# Nanobody design against an Alicyclobacillus DUF5348 protein

The target is a DUF5348 domain-containing protein from Alicyclobacillus, and the sequence used here may cover just one of its domains. The binding site is a patch of strands and adjoining loops that mixes aromatic, polar and charged side chains. All structures and binding outcomes described here come from computation, not from experiment.

Target sequence: MTRRAAKRGTLRYDRQWDRFSVQCGDDSVSLHCGEEIGLRIGRQFVWGRLEVDMAGSWCIIFPGSTDGKSTVLTLRTAGTYDAKIYL

Starting nanobody (VHH): EVQLVESGGGLVQPGGSLRLSCAASGRTSSISEVGWFRQAPGQEREFVALIFLDSGYTDYSDSAKGRFTISRDNAKNTVYLQMNSLKPEDTGVYFCAAKDYSDGGKEYWGQGTQVTVSS

Predicted complex (target, then binder):
């Protein structure tokens, strides 16, 4: 029926599961391509779609608001990001 | 709580095949995904394959792509790893693991099954 509330956590590469996950306390939630993810940019969470490009790099595709072009942020495996996910 | 039991490991010649099983019992209704991992002596445990149980989405490590297939049988609460074209470097203990959405991704691990690929 309704989507579950967004859960906030730390987006990090999980070397064990070989994918990005969102760490909520001691627990983690694995992600796959096509999932919606909100990323904190400045003071706001901006929502996009998680994907893996042809080179195998994880990225978030944010829908474009100015001219219809999407903005792509490539995630770094050593990076940490403040994020929200729907469960 | 969830218990996972692996089976199907053994000794096989290079080029051979094995089918591993991961049988789940207990409170399995909220398991979101099951993964297979392997560990050779002196090495860190490495990802092999996973399946998301609700969508059927699957993914594989580079070393597994094209040779291994993960699948499930919901009626038996069992996830399988079909391993074909086995190589000596596939030798190791294979573990299954599961995550539970109901508690933010709590992980459960099996005890492992030995796979040895040797001529």
């Amino acid at each position: 029926m309704t989507r579950r509330a967004a859960k906030r956590g730390t987006l990090r590469y999980d070397r064990q599961w070989d994918r990005f996950s969102v760490q909520c306390g001691d627990d983690s939630v694995s992600l796959h391509c096509g999932e919606e993810i909100g990323l904190r940019i400045g003071r706001q969470f901006v929502w996009g779609r998680l994907e893996v490009d042809m080179a195998g790099s994880w990225c978030i595709i944010f829908p474009g608001s100015t001219d219809g072009k999407s903005t792509v942020l490539t995630l770094r495996t050593a990076g940490t990001y403040d994020a929200k996910i729907y469960l | 709580e969830v218990q996972l039991v692996e089976s199907g490991g053994g000794l096989v010649q290079p080029g051979g095949s094995l089918r591993l099983s991961c049988a789940a019992s207990g409170r399995t209704s909220s398991i979101s995904e099951v993964g297979w991992f392997r560990q050779a002596p002196g090495q860190e445990r490495e990802f092999v394959a996973l399946i998301f149980l609700d969508s059927g989405y699957t993914d594989y490590s580079d070393s597994a792509k094209g040779r291994f297939t993960i699948s499930r049988d919901n009626a038996k609460n069992t996830v399988y790893l079909q391993m074909n074209s086995l190589k000596p470097e596939d030798t190791g203990v294979y573990f299954c693991a599961a995550k539970d959405y109901s508690d933010g991704g709590k992980e459960y691990w099996g005890q492992g099954t030995q796979v040895t690929v040797s001529s």

Residues are numbered sequentially along each chain, without an antibody numbering scheme.

In the starting model, target W17 lies among nanobody residues E33, F37, F47, A97, K99 and E107, while its neighbor Q16 meets the framework. CDR2 covers target R19, S30 and H32, with a salt bridge from nanobody D59 to that arginine. CDR3 runs alongside target D27, S28 and V29.

Each variant is built on, and compared with, the baseline, meaning the best design so far. Substitutions are always in the nanobody.

## 1. D103→K

D103 in CDR3 only grazes target D27. With lysine in its place, predicted affinity is essentially unchanged, and the baseline stays as it is.

K103 has the same marginal contact. Reversing a charge near an aspartate might be expected to help, but the side chains probably meet too loosely for it to matter.

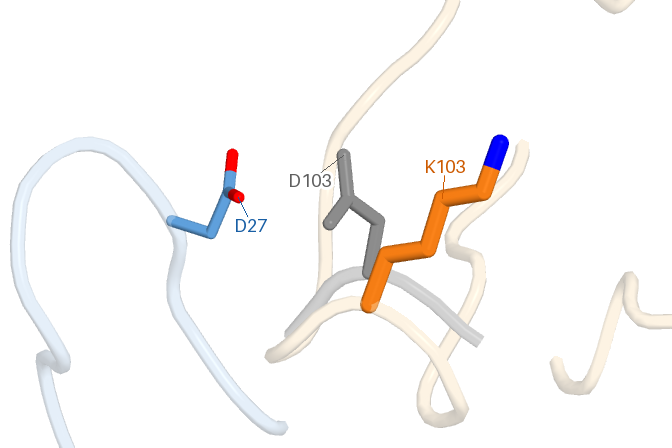
D103→K beside target D27, with the old side chain in gray, the new one in orange and the target in blue. In every panel, a dashed line is a polar contact in that particular model; the text goes by what most predictions agree on, which may be fewer bonds.

## 2. E33→N + D103→G

E33 in CDR1 rests against target W17 and hydrogen bonds to target S30, while D103 sits at the edge of target D27. The variant scores below the baseline and is dropped.

The model cannot place this nanobody reliably, so there are no new contacts to read. Asparagine is shorter than glutamate and may fail to reach its partners, and glycine may loosen CDR3. The loss cannot be assigned to either substitution alone.

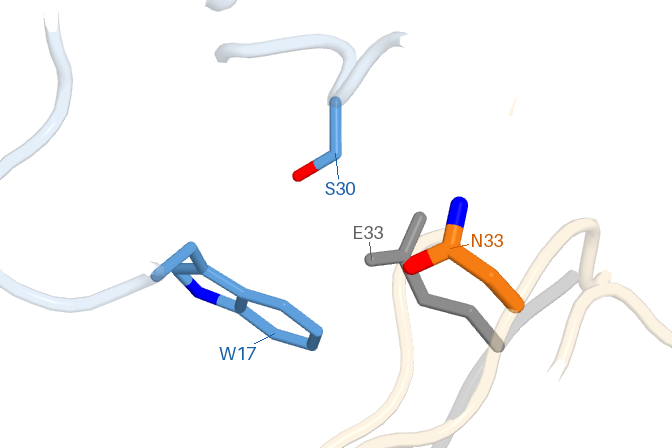
E33→N, shown with target W17 and S30.

## 3. Y57→A + K106→S

Y57 in CDR2 lies against target H32, and K106 in CDR3 has no consistent partner on the target. The predicted effect of the pair is negative, so neither is kept.

No dependable binding pose emerges. Removing the aromatic ring from beside the histidine is the more obvious suspect, although K106 could matter indirectly through the shape of its loop.

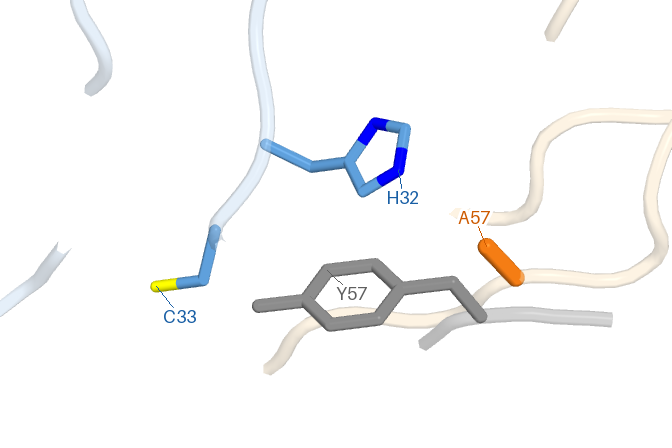
Y57→A, shown with target H32 and C33.

## 4. E33→R

This variant changes only E33, the CDR1 glutamate that contacts target W17 and S30. Arginine is predicted to destabilize the complex, and the baseline keeps E33.

The pose is too uncertain to interpret. Arginine is bulkier and cannot accept a hydrogen bond through its side chain. It also brings a positive charge to a spot shared with nanobody K99, which contacts the same target residues. Any of these could explain the loss.

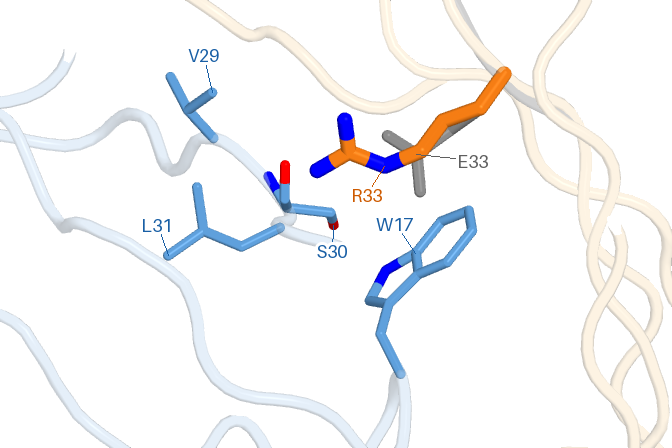
E33→R, with the variant laid onto the earlier design's pose, shown with target W17, V29, S30 and L31.

## 5. G105→Y

G105 in CDR3 makes only glancing contact with target D27 and S28. The tyrosine variant performs about as well as the baseline in silico and is not adopted.

Y105 settles against target S28 and V29. There appears to be room for a ring here, but the added contact brings no net predicted benefit, perhaps because it is offset by giving up glycine's backbone freedom.

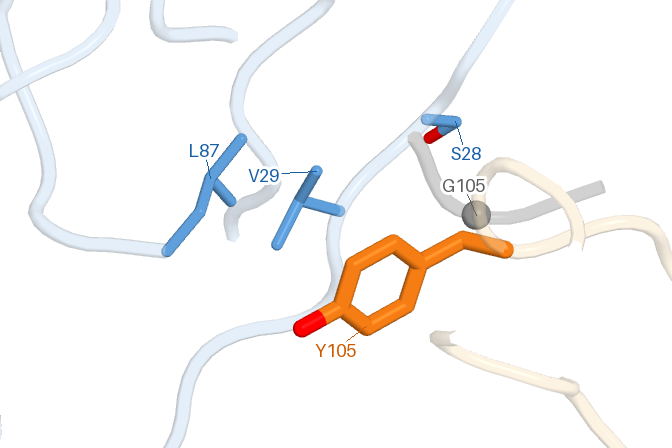
G105→Y, shown with target S28, V29 and L87.

## 6. E33→K

Lysine replaces the CDR1 glutamate that leans on target W17 and hydrogen bonds to target S30. Predicted affinity decreases, and the substitution is discarded.

Again the model finds no trustworthy placement. Lysine and arginine now both fall short as single substitutions, and asparagine does so as part of a pair. A reasonable inference is that this position needs glutamate's combination of reach, negative charge and hydrogen-bond acceptance.

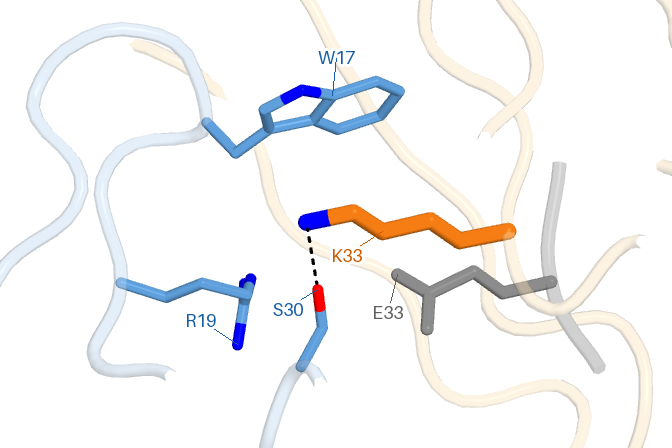
E33→K, shown with target W17, R19 and S30.

## 7. D103→N

D103, in faint contact with target D27, is exchanged for its uncharged amide counterpart. The predicted effect is neutral, leaving the starting design as the baseline.

N103 skims the same aspartate. Negative, positive and neutral residues all fare alike here, which suggests that this side chain contributes little to the interface.

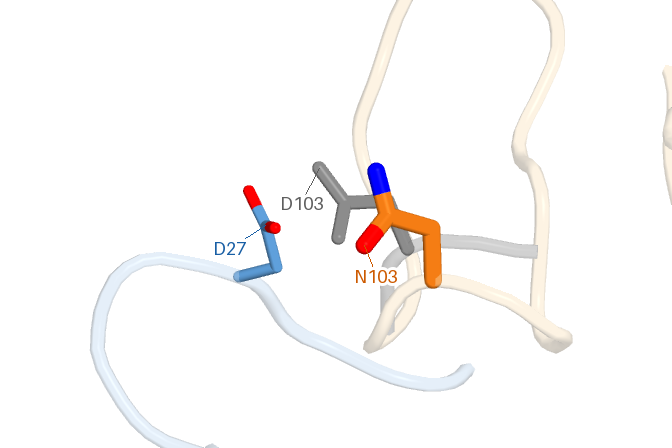
D103→N, shown with target D27.

## 8. D54→R + Y101→I

D54 in CDR2 makes no lasting contact with the target, while Y101 in CDR3 lies against target V29. Together the substitutions outperform the baseline in silico, and both are carried forward.

I101 keeps the contact with target V29. R54 comes near target R4, a like-charge pairing that would not be expected to help. Elsewhere, nanobody F52 gains contact with target R19 and L31, and nanobody G104 forms a backbone-to-backbone hydrogen bond with target D26, while framework F47 loses touch with target W17. The gain may come from a better seating of both loops, but neither substitution can be credited separately.

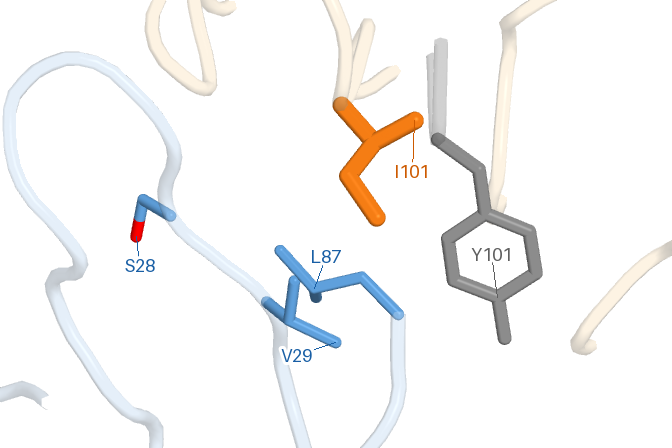
Y101→I, shown with target S28, V29 and L87.

## 9. F52→K

F52 in CDR2 is surrounded by target R19, S30, L31 and H32. The lysine variant scores far below the baseline and is rejected.

Its pose cannot be established with confidence. Lysine lacks the flat, nonpolar face that phenylalanine presents to this patch, and it would put a positive charge near target R19. Poorer packing and repulsion are both plausible causes.

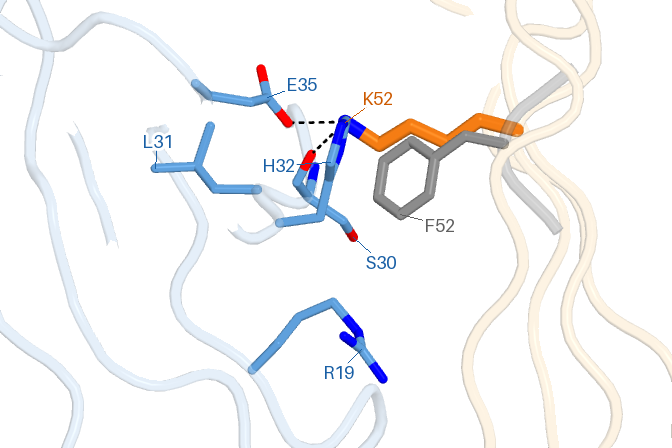
F52→K, shown with target R19, S30, L31, H32 and E35.

## 10. S55→D

S55 in CDR2 hydrogen bonds to target H32. Aspartate here is predicted to stabilize the complex, and this variant becomes the baseline.

D55 preserves the bond, and a carboxylate is generally a good partner for histidine. Next door, nanobody R54 now forms a salt bridge with target E35 and a hydrogen bond to the backbone of target S30. Nanobody I101 shifts from target V29 to D27, and framework F47 leaves target D18. The aspartate may help both directly and by orienting the arginine beside it.

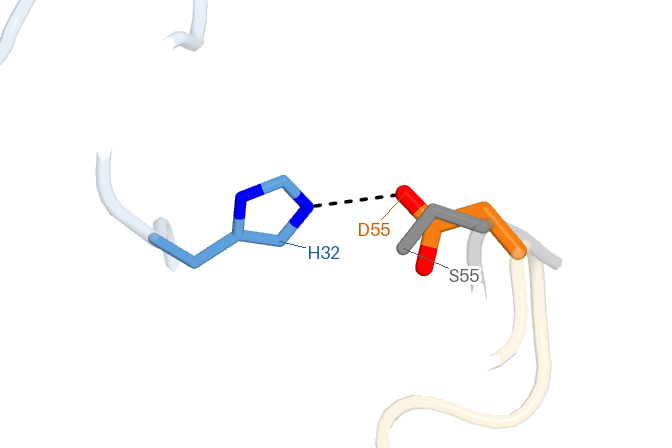
S55→D, shown with target H32.

## 11. G35→M

Nanobody G35, in CDR1, just brushes target W17. Predicted affinity decreases sharply with methionine, so glycine stays.

M35 does press against the tryptophan, but framework F37 and W109 lose target Q16, and nanobody L50 loses target R19. Nanobody D55 also ends up near the like charge of target E35. The likely explanation is that glycine leaves space for the tryptophan ring, and filling that space pushes the surrounding interface out of position.

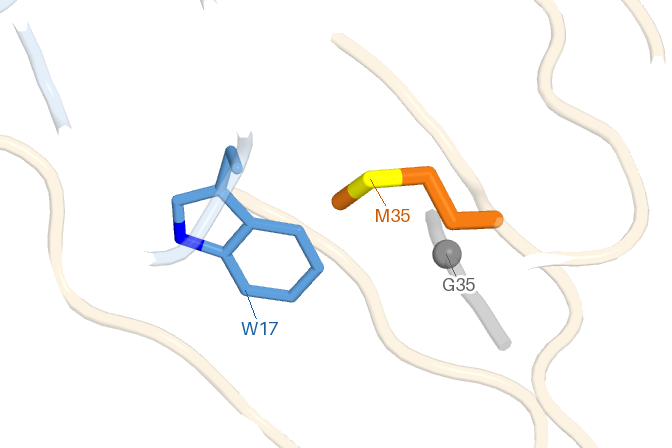
G35→M, shown with target W17.

## 12. Y57→N

Y57, the CDR2 aromatic next to target H32, becomes a small polar residue. The predicted effect is strongly negative, and the baseline is retained.

N57 still touches the histidine, and nanobody I101 regains target V29. However, nanobody R54 loses its hydrogen bond to the backbone of target S30, and nanobody D103 loses a backbone-to-backbone bond with target D26. The tyrosine ring probably steadies the pose in a way that a smaller side chain cannot, which also fits the earlier result for Y57→A + K106→S.

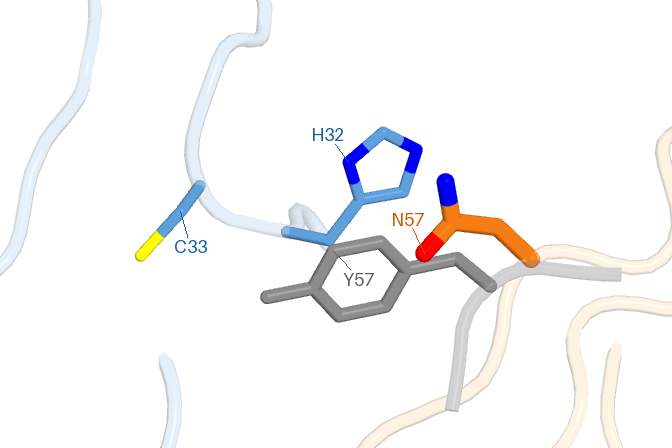
Y57→N, shown with target H32 and C33.

## 13. S102→T

S102 in CDR3 lies on the fringe of target D26 and D27. The threonine variant scores above the baseline and replaces it.

T102 touches the same residues just as lightly, so the contacts do not explain the improvement. One possibility is that its branched side chain restricts the loop to a favorable shape.

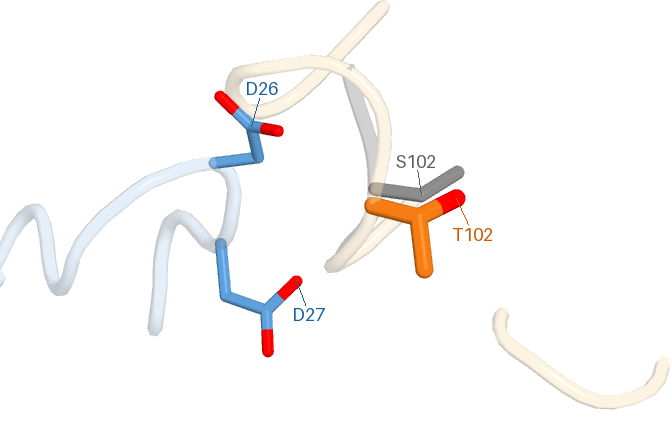
S102→T, shown with target D26 and D27.

## 14. F52→W

F52, nestled among target R19, S30, L31 and H32, is replaced by a larger aromatic. This variant underperforms by a wide margin in silico and is set aside.

The model settles on no reliable complex. Since both tryptophan and lysine do poorly, aromatic character alone is apparently not enough. The site seems to need a nonpolar side chain of about phenylalanine's size and shape.

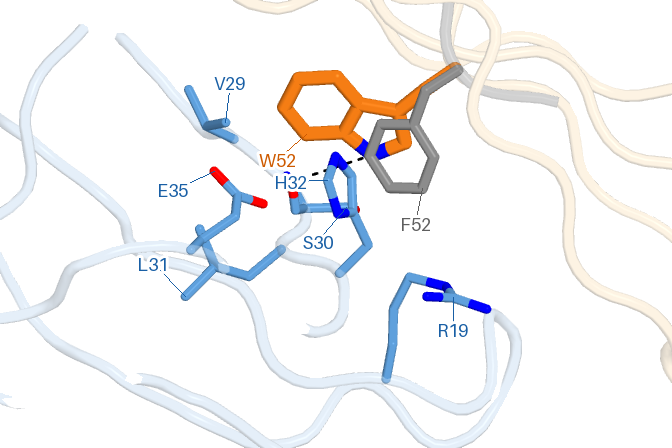
F52→W, shown with target R19, V29, S30, L31, H32 and E35.

## 15. E107→T

E107 in CDR3 lies against target W17 and hydrogen bonds to it, but also sits close to the negatively charged target D14. With threonine, predicted affinity increases, and the substitution joins the baseline.

T107 keeps both the packing and the hydrogen bond without the like-charge pairing. Nanobody K99 also gains a hydrogen bond and close contact with target S28. The benefit probably comes from removing repulsion while preserving a polar partner for the tryptophan.

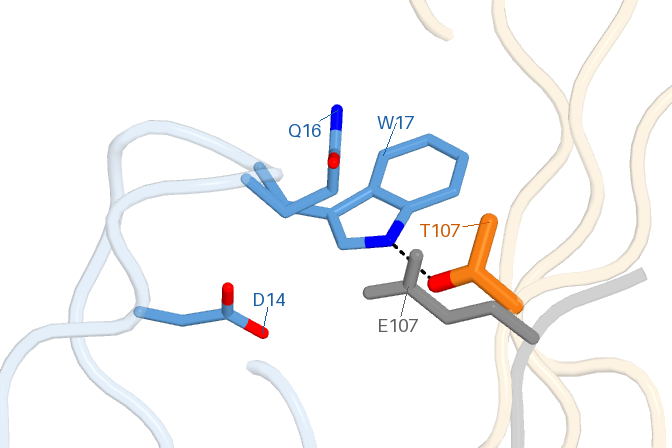
E107→T, shown with target D14, Q16 and W17.

## 16. G104→S

G104 in CDR3 forms a backbone-to-backbone hydrogen bond with target D26. Serine is predicted to destabilize the complex and is not carried forward.

S104 retains that bond and adds one to target Q23, so the contacts alone do not account for the loss. The loop may need a backbone conformation here that glycine adopts more easily.

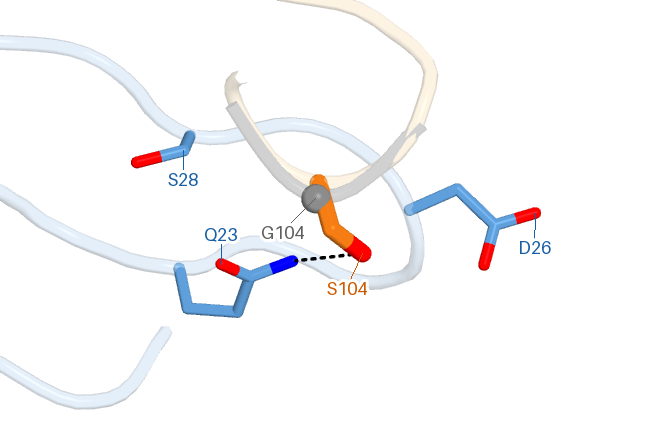
G104→S, shown with target Q23, D26 and S28.

## 17. T107→L

T107 in CDR3 both touches target W17 and hydrogen bonds to it. The leucine variant scores far below the baseline, which keeps its threonine.

L107 contacts target Q16 and W17, but the hydrogen bond is gone, and nanobody L50 loses target R19. Glutamate and threonine both make that bond and both fare better than leucine. This suggests that nonpolar contact cannot replace it, though leucine's shape may also disturb the fit.

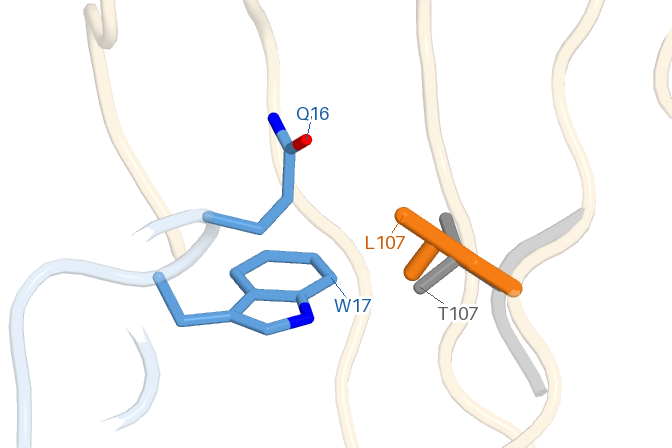
T107→L, shown with target Q16 and W17.

## The best design

The best design is variant 15, which carries D54→R + S55→D + Y101→I + S102→T + E107→T. It scores far above the starting nanobody in silico, and its interface is modelled with confidence.

Final sequence: EVQLVESGGGLVQPGGSLRLSCAASGRTSSISEVGWFRQAPGQEREFVALIFLRDGYTDYSDSAKGRFTISRDNAKNTVYLQMNSLKPEDTGVYFCAAKDITDGGKTYWGQGTQVTVSS

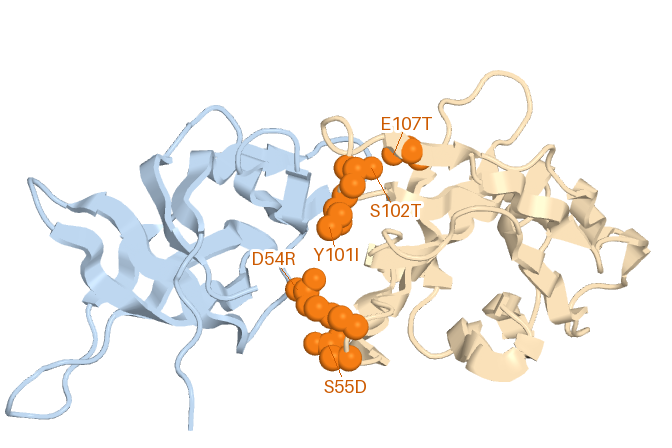
The whole final complex, with the target in pale blue, the nanobody in pale orange and the side chains that differ from the start as orange spheres.

## What this target wants from a binder

The predictions favor a close but uncrowded fit around target W17, provided by nanobody E33, F37, L50, A97, K99 and T107, with nanobody W109 against target Q16. Position 33 does best as glutamate, which also bonds to target S30, and position 35 as glycine. Position 107 suits a small, uncharged hydrogen-bonding residue. Target D14 is better matched by a positive charge, and forms a salt bridge with nanobody K99 in the final model.

In CDR2, the models favor phenylalanine at 52, tyrosine at 57 and aspartate at 55, all in contact with target H32. Salt bridges flank this patch, from nanobody R54 to target E35 and from nanobody D59 to target R19, although the contribution of neither is tested alone.

CDR3 holds the target largely through backbone hydrogen bonds, from nanobody I101 to target S28 and from nanobody D103 and G104 to target D26. Threonine at 102 and glycine at 104 are preferred, while 103 and 105 tolerate the single substitutions tried.

The predictions argue against positive charge at nanobody position 33, bulk at 35, lysine or tryptophan at 52, a small side chain at 57, and an acidic or purely nonpolar residue at 107. An added contact is not enough to justify a substitution, since several variants gain one with no rise in predicted affinity.